Antibody design against a bacterial HicB family antitoxin

The target was a bacterial antitoxin of the HicB toxin-antitoxin family, and the binder was an antibody Fv with heavy and light variable domains. Residues are numbered sequentially along each chain, not by an antibody convention.

Target sequence: MGRPKKPDSNPTDYKRGFNAENYERLYPWARRGRKAFYTMAAKQAGLSLNEFIIAAIEEKMERDSPDTYKQMQEETKN

Starting design: VH: QVQLQQSGAELVKPGASVKISCKASGYRFTRYIMNWVKQRPGKGLEWIGQIIAIVDKINYNGKFKGKATLTADKSSSTAYMQFSSLTSEDSAVYFCARHYIFYFNGMDYWGQGTTLTVSS VL: DIQMTQTTSSLSASLGDRVSISCRASQDIMRFVNWYQQKPDGTVKLLIHYASNLHSGVPSRFSGSGFGTDYSLTITNLEQEDIATYFCQQTFNLPRTFGAGTKLEIK

Predicted starting complex, target first:
Amino acid sequence: MGRPKKPDSNPTDYKRGFNAENYERLYPWARRGRKAFYTMAAKQAGLSLNEFIIAAIEEKMERDSPDTYKQMQEETKN
Amino acid sequence: QVQLQQSGAELVKPGASVKISCKASGYRFTRYIMNWVKQRPGKGLEWIGQIIAIVDKINYNGKFKGKATLTADKSSSTAYMQFSSLTSEDSAVYFCARHYIFYFNGMDYWGQGTTLTVSS
Amino acid sequence: DIQMTQTTSSLSASLGDRVSISCRASQDIMRFVNWYQQKPDGTVKLLIHYASNLHSGVPSRFSGSGFGTDYSLTITNLEQEDIATYFCQQTFNLPRTFGAGTKLEIK
């Protein structure tokens, strides 16, 4: 059972609620100054920093945790 | 032994559509970005775009957006490029070429090229 | 878009020579430059990535250098098999862009 959202009657709260239903945030912290370099590497690949992080996690899972990766692909299609 | 095997030459009329394939083998398809490159006879190389299969992302050269459509089938390790509304300007050799997803160390393997001829 | 300029469209040299092919970018590209060889039969091979890193299997008589906007490919001790067209490519920004090519002929 989900926790009710605070009443904040503006459209920004509705949009945030929609994103929470479809996406989850990952909260890694990096040492100050490294984000710019991660972003540069992502740009070289044609990816946003978020897309680059997700691609790296999934490639690592496919390589080193293939059973979990396959289960994830099957359970979270779309 | 990495290979990129492209579909055969196409001879088509203006206004037609065509779909060119690039079958990858000898490596993990999702580790690499697949690029498409156009070369008109006696001319240089133009980057059309790339598909990043592990995250299902496509980047297009704006010049080709609306002309070319890139797709991939991970289960068959095959990339596709489809053109619509072909004109004589689309007559060229088209290459697929891969590069590593996490840093660009060059397009280290290229397909053999697919010749497309659009003639009336 | 970043323009890559190869001002020399063709180059004629003798076996054993040393040649350099220039490539200039329209802005600083931070050494994100690759070099490719296209043989007369149309096959394309990677020679150099990141301005100076020799790709596996490429003869050591090929080398790359440069920084900022100015880059070059150098071939020493030219051999008959080096007859080809040479392209630079920037990978600093999208879209990826290539130079127009420099055709090398051996006289």

Every structure and binding change described here came from computer prediction, and none was measured at the bench.

The starting design straddled two helical stretches of the target and the loop between them. Light Phe32, Asn93 and Arg96 met target Lys43 and Gln44 on the first helix. Heavy Ile33, Gln50, Ile52, Lys57 and Asn59 covered that helix's end at Ala45, the Gly46–Leu47 loop and nearby Glu51. Heavy Ile54, Val55 and Phe102 lay along the second helix around target Ala55, while heavy Thr30 and Arg31 reached its charged residues Glu59, Glu62 and Arg63. Each variant was made from the best design so far, called the parent sequence.

1. The first variant combined light F32L and R96K. Light Phe32 had rested against target Gln44, and light Arg96 had hydrogen bonded to that residue's backbone. In simulations of the complex, the variant was predicted to bind about as favorably as the parent sequence, which was kept. Leucine still touched Gln44, while lysine found no lasting partner. Neither the ring nor the arginine's bond seemed essential, although new heavy chain contacts may have compensated.

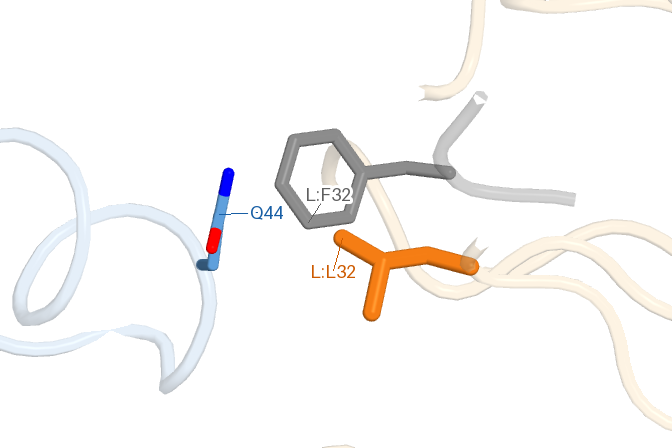
Light F32L beside target Gln44, with the old side chain in gray, the new one in orange and target residues in blue. Each close-up shows one of several predicted models, with close polar atoms joined by dashes; the discussion ignores those that don't recur across predictions.

2. Next came heavy R31H and H99I. Heavy Arg31 had formed a salt bridge with target Glu59 but also lay against the like-charged Arg63; heavy His99 had no stable contact. Given these swaps, the binder was predicted to bind better, and it became the parent sequence. His31 hydrogen bonded to target Glu59 and Glu62, and heavy Tyr100 and Phe104 gained contacts. Relief of charge repulsion may have helped, but Ile99, though still off the target, could have contributed by reshaping its loop.

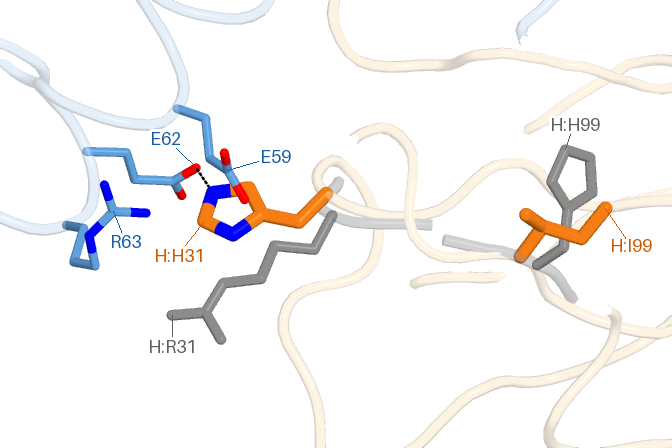
Heavy R31H and H99I with target Glu59, Glu62 and Arg63.

3. Heavy Q50I was paired with heavy F102Y. Gln50 had hydrogen bonded to the backbone of target Ala45, and Phe102 had nestled against target Phe52, Ala55, Ala56 and Glu59. Against the target, the modelled variant performed far worse than the parent sequence and was dropped. Ile50 only grazed Ala45 and Gly46. Tyr102 kept the ring's packing and added hydrogen bonds to Glu59 and the Ala55 and Ala56 backbone. Burying a hydroxyl can cost more than its bonds repay, though either swap could have caused the decline.

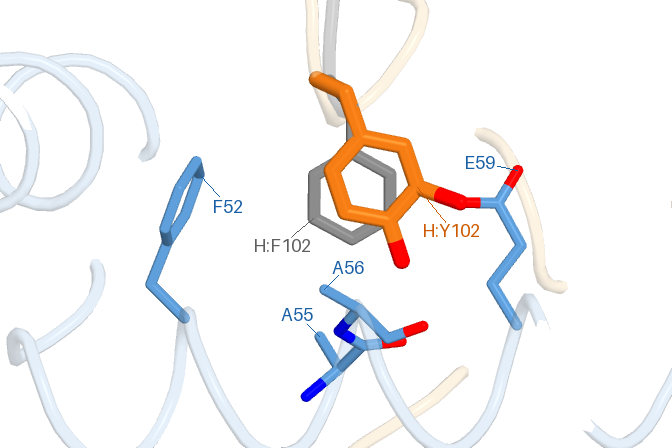
Heavy F102Y with target Phe52, Ala55, Ala56 and Glu59.

4. This variant carried heavy H31K and V55M. Heavy His31 had bonded to target Glu59 and Glu62, and heavy Val55 had touched target Ala55. The binder bearing both was predicted to perform like the parent sequence, so neither was kept. Lys31 lay against Glu59 without those hydrogen bonds, while Met55 spread across target Glu51, Ile54 and Ala55. A loss and a gain may have cancelled, or both swaps may have mattered little.

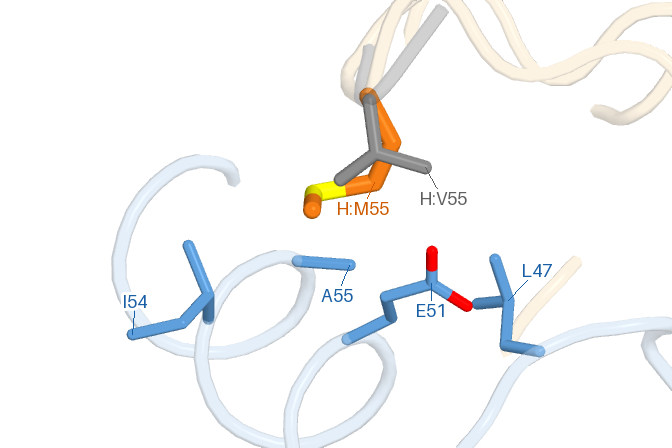
Heavy V55M with target Leu47, Glu51, Ile54 and Ala55.

5. Heavy F102I, made alone, replaced the ring that lay on target Phe52, Ala55, Ala56 and Glu59. With this swap, the binder's computed hold loosened, and Phe102 stayed. Isoleucine reached Ala56 and Glu59 but no longer Phe52 or Ala55. Alanines leave room on a helix surface, and a broad nonpolar ring probably filled it better than a short branched chain.

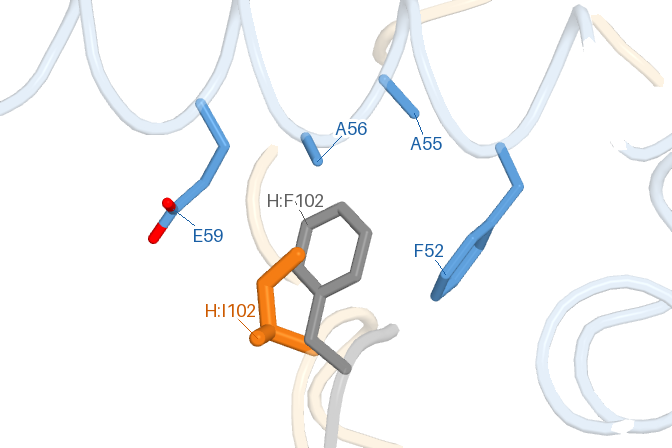
Heavy F102I with target Phe52, Ala55, Ala56 and Glu59.

6. Heavy N59M was combined with light T91N. Heavy Asn59 had sat against target Gly46 and hydrogen bonded to its backbone, whereas light Thr91 had only brushed target Gln44. Predicted affinity fell relative to the parent sequence, and the variant was discarded. Light Asn91 remained marginal, and heavy Met59 scarcely reached Gly46. Methionine cannot supply the amide's hydrogen bond, a plausible cause that the paired swap left unproven.

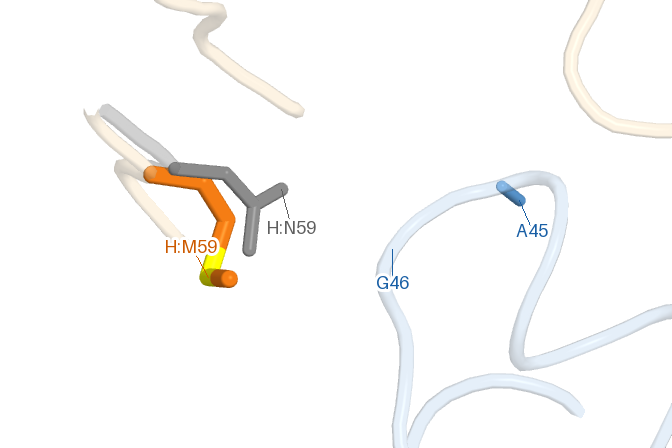
Heavy N59M with target Ala45 and Gly46.

7. Heavy H31S alone replaced the histidine that bonded to target Glu59 and Glu62. In simulations, this variant was predicted to bind more favorably than the parent sequence, and it took that sequence's place. Serine kept the packing and hydrogen bond with Glu59 but not the bond to Glu62. Heavy Thr30 now rested on Glu62 and heavy Val55 on target Ile54, although some contacts elsewhere were lost. A small polar side chain may have let the loop settle more comfortably against the helix.

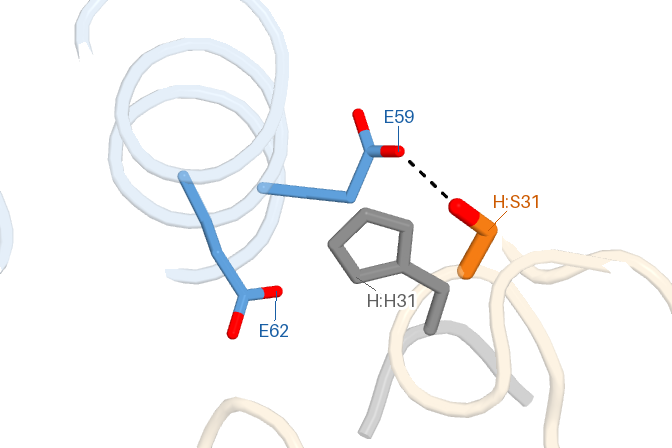
Heavy H31S with target Glu59 and Glu62.

8. Light F92N and N93D changed neighboring residues. Both had hydrogen bonded to target Lys43, light Phe92 through a backbone bond and light Asn93 through its side chain. Given this pair, the binder was expected to bind no differently, and the parent sequence stood. Asn92 bonded to target Gln44, and Asp93 formed a salt bridge with Lys43. One set of polar contacts had replaced another, perhaps with little net gain because water competes for such groups.

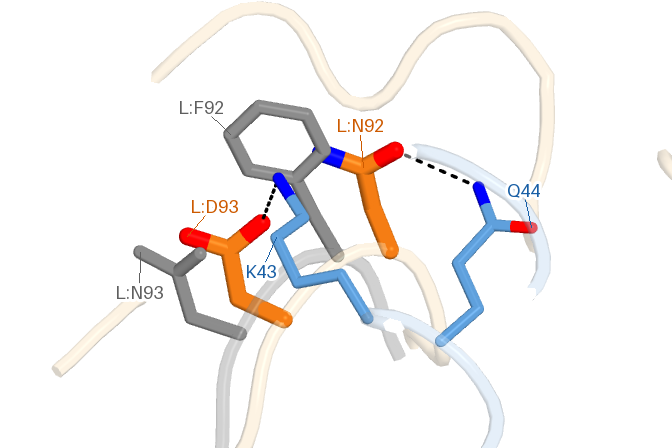
Light F92N and N93D with target Lys43 and Gln44.

9. Heavy I33S and light T91G shortened two side chains. Heavy Ile33 had leaned on target Ala45, and light Thr91 by now made a backbone hydrogen bond with target Gln44. Against the target, the variant was predicted to perform on par with the parent sequence and was not adopted. Ser33 lost contact, Gly91 hardly met Gln44, and heavy Gln50 lost its bond to Ala45. These contacts were apparently dispensable here, so loss of the Gln50 bond alone was a doubtful explanation for variant 3.

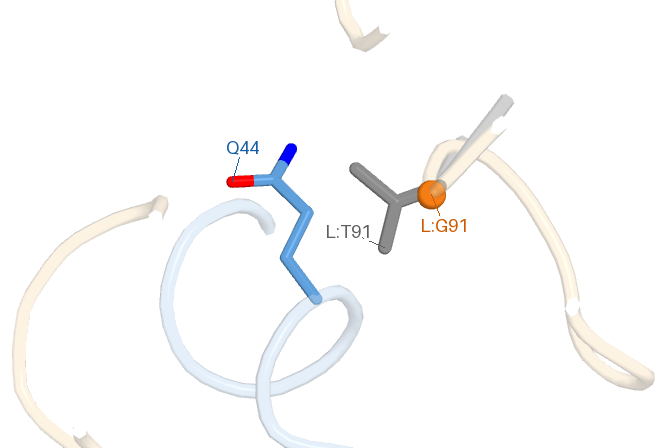
Light T91G beside target Gln44.

10. Light N93D was then tested alone, replacing the asparagine bonded to target Lys43. In the model, the binder bearing it performed like the parent sequence, which was retained. Asp93 touched Lys43 without forming a salt bridge, and light Phe92 lost its backbone bond. Placing an opposite charge near this lysine thus brought no evident benefit in either variant.

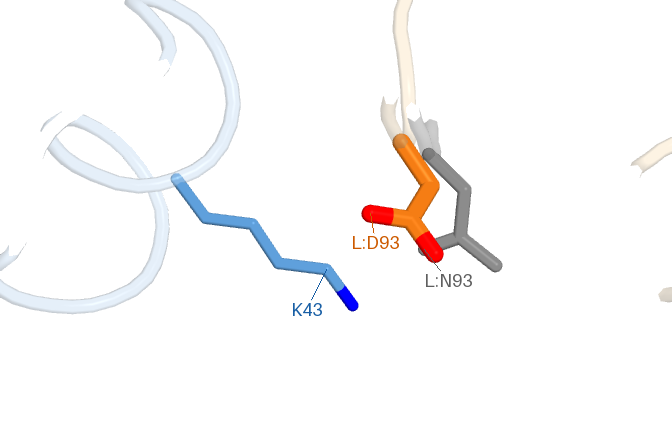
Light N93D beside target Lys43.

11. Light F32L and F92N were brought together. Light Phe32 had been lying against target Met40 and Gln44, and light Phe92 had its backbone bond with Lys43. With both swaps, the predicted hold was essentially unchanged, and neither was carried forward. Leu32 kept only Gln44, Asn92 skimmed Lys43 and Gln44, and light Asn93 lost its bond to Lys43. This edge of the interface seemed to tolerate thinner contact.

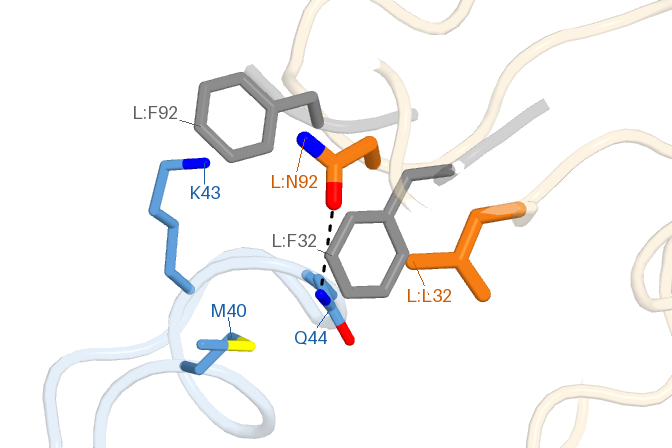
Light F92N and F32L with target Met40, Lys43 and Gln44.

12. Heavy Y103G was paired with light F92N. Heavy Tyr103 had no persistent target contact, and light Phe92 had the backbone bond with Lys43. Predicted affinity rose, and this variant became the parent sequence. Asn92 preserved that bond and added one to target Gln44, while light Met30 and Leu94 met target Met40 and Gly46. Gly103 made no contact, but it may have given neighboring heavy Phe102 more freedom to settle. F92N had brought no gain in earlier pairings, which hinted at a role for the glycine without isolating it.

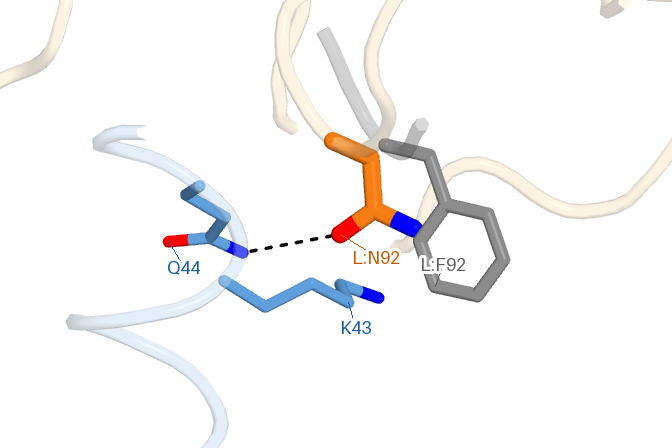
Light F92N with target Lys43 and Gln44.

13. Heavy I54F enlarged a side chain that lay against target Ala55, Glu58 and Glu59. In simulations, the variant was predicted to bind less favorably than the parent sequence and was set aside. The ring kept those partners and reached target Tyr69, but heavy Ser31 lost a hydrogen bond it had formed with target Arg63, and heavy Val55 left target Ile54. The extra bulk probably disturbed its neighbors' fit.

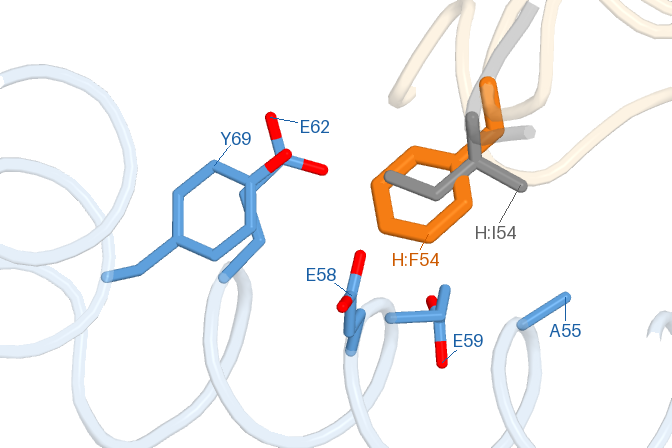
Heavy I54F with target Ala55, Glu58, Glu59, Glu62 and Tyr69.

14. Heavy N59D and light F32E introduced two acids. Heavy Asn59 had bonded to the backbone of target Gly46, and light Phe32 had rested on target Gln44. Given these swaps, the binder was predicted to bind far worse, so the parent sequence remained. Glu32 touched and hydrogen bonded to Gln44, but light Asn92 lost its own bond there, and Asp59 made only glancing contact with Gly46. Aspartate cannot donate a hydrogen bond as asparagine does, and either new charge may have been costly to shield from water.

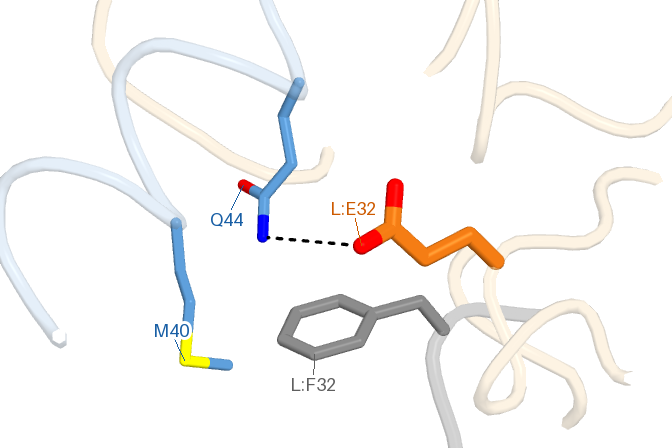
Light F32E with target Met40 and Gln44.

15. Heavy I54F returned alongside light F32T. Heavy Ile54 had contacted target Ala55, Glu58 and Glu59, and light Phe32 had contacted Gln44. Against the target, the modelled variant performed worse than the parent sequence and was dropped. Thr32 hydrogen bonded to Gln44, and Phe54 extended to target Glu62 and Tyr69. Heavy Ser31 and Val55 lost the same contacts as in variant 13, suggesting that I54F could account for the decline.

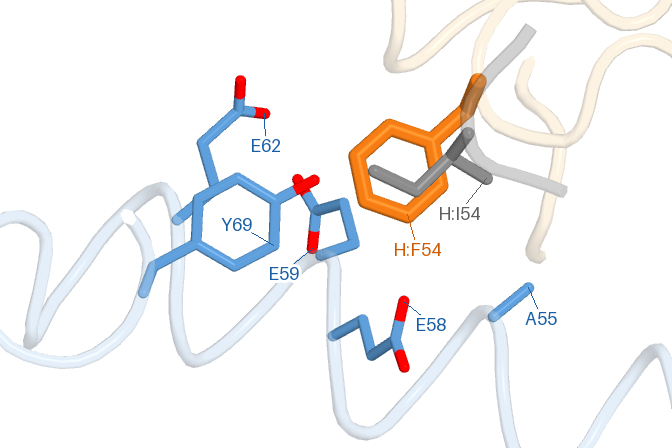
Heavy I54F with target Ala55, Glu58, Glu59, Glu62 and Tyr69.

16. Heavy I54T was combined with light L94S. Heavy Ile54 had spanned target Ala55, Glu58 and Glu59, and light Leu94 had covered target Gly46. The binder bearing both was predicted to underperform the parent sequence by a wide margin and was not kept. Thr54 reached only Ala55, and Ser94 had no lasting contact. Nonpolar coverage shrank in two places, which probably explained the loss, though the shares could not be separated.

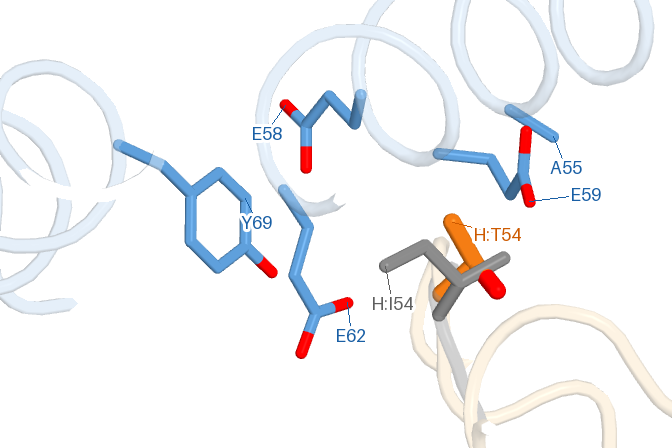
Heavy I54T with target Ala55, Glu58, Glu59, Glu62 and Tyr69.

17. Heavy I33F was paired with heavy N59L. Ile33 had touched target Ala45, and Asn59 had both touched and hydrogen bonded to target Gly46. With these swaps, the computed hold loosened greatly, and the parent sequence stood. Phe33 and Leu59 kept the packing, but the Asn59 bond vanished, as did the contacts of heavy Ser31 with target Arg63 and heavy Val55 with target Ile54. The missing amide, crowding by the ring, or both may have been responsible.

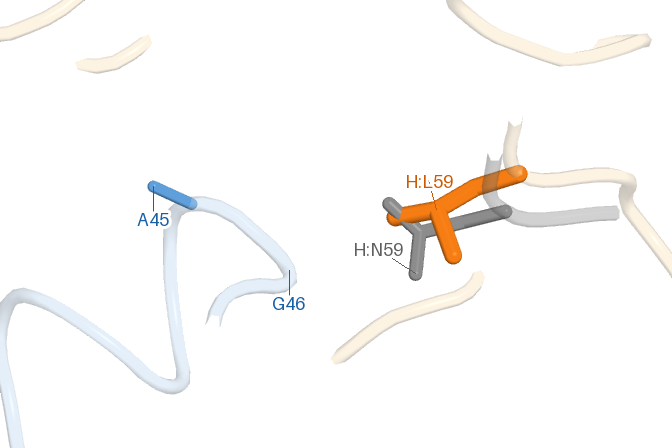
Heavy N59L with target Ala45 and Gly46.

The best design overall was variant 12, which differed from the start by heavy R31S, H99I and Y103G and light F92N. It was predicted to bind far better than the starting design, and its interface was modelled with confidence.

Final design: VH: QVQLQQSGAELVKPGASVKISCKASGYRFTSYIMNWVKQRPGKGLEWIGQIIAIVDKINYNGKFKGKATLTADKSSSTAYMQFSSLTSEDSAVYFCARIYIFGFNGMDYWGQGTTLTVSS VL: DIQMTQTTSSLSASLGDRVSISCRASQDIMRFVNWYQQKPDGTVKLLIHYASNLHSGVPSRFSGSGFGTDYSLTITNLEQEDIATYFCQQTNNLPRTFGAGTKLEIK

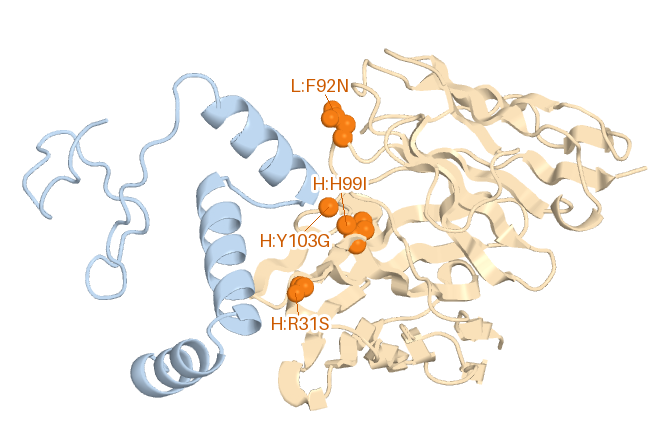
The whole final complex, with the target in pale blue, the binder in pale orange and side chains that differ from the start as orange spheres.

The predictions favored a closely fitted nonpolar surface on the target's second helix: phenylalanine at heavy 102 over target Phe52, Ala55 and Ala56, and a medium aliphatic residue, isoleucine, at heavy 54. Beside target Glu59 and Arg63, they favored a small polar serine at heavy 31. At the target's Gly46 backbone, they favored asparagine at heavy 59, since every variant that replaced it fared worse, although each carried a second swap. Isoleucine at heavy 99, glycine at heavy 103 and asparagine at light 92 were worth retaining, with their individual contributions unresolved.

Light chain contacts with target Lys43 and Gln44 tolerated several changes, and an acid facing Lys43 offered no predicted advantage. The clearest things to avoid were trading the ring at heavy 102 for isoleucine and adding aromatic bulk at heavy 54. Paired swaps also cautioned against tyrosine at heavy 102, small polar residues at heavy 54 and light 94, and acids facing target Gln44 and Gly46. Across this site, the predictions appeared to reward fit more than added contacts.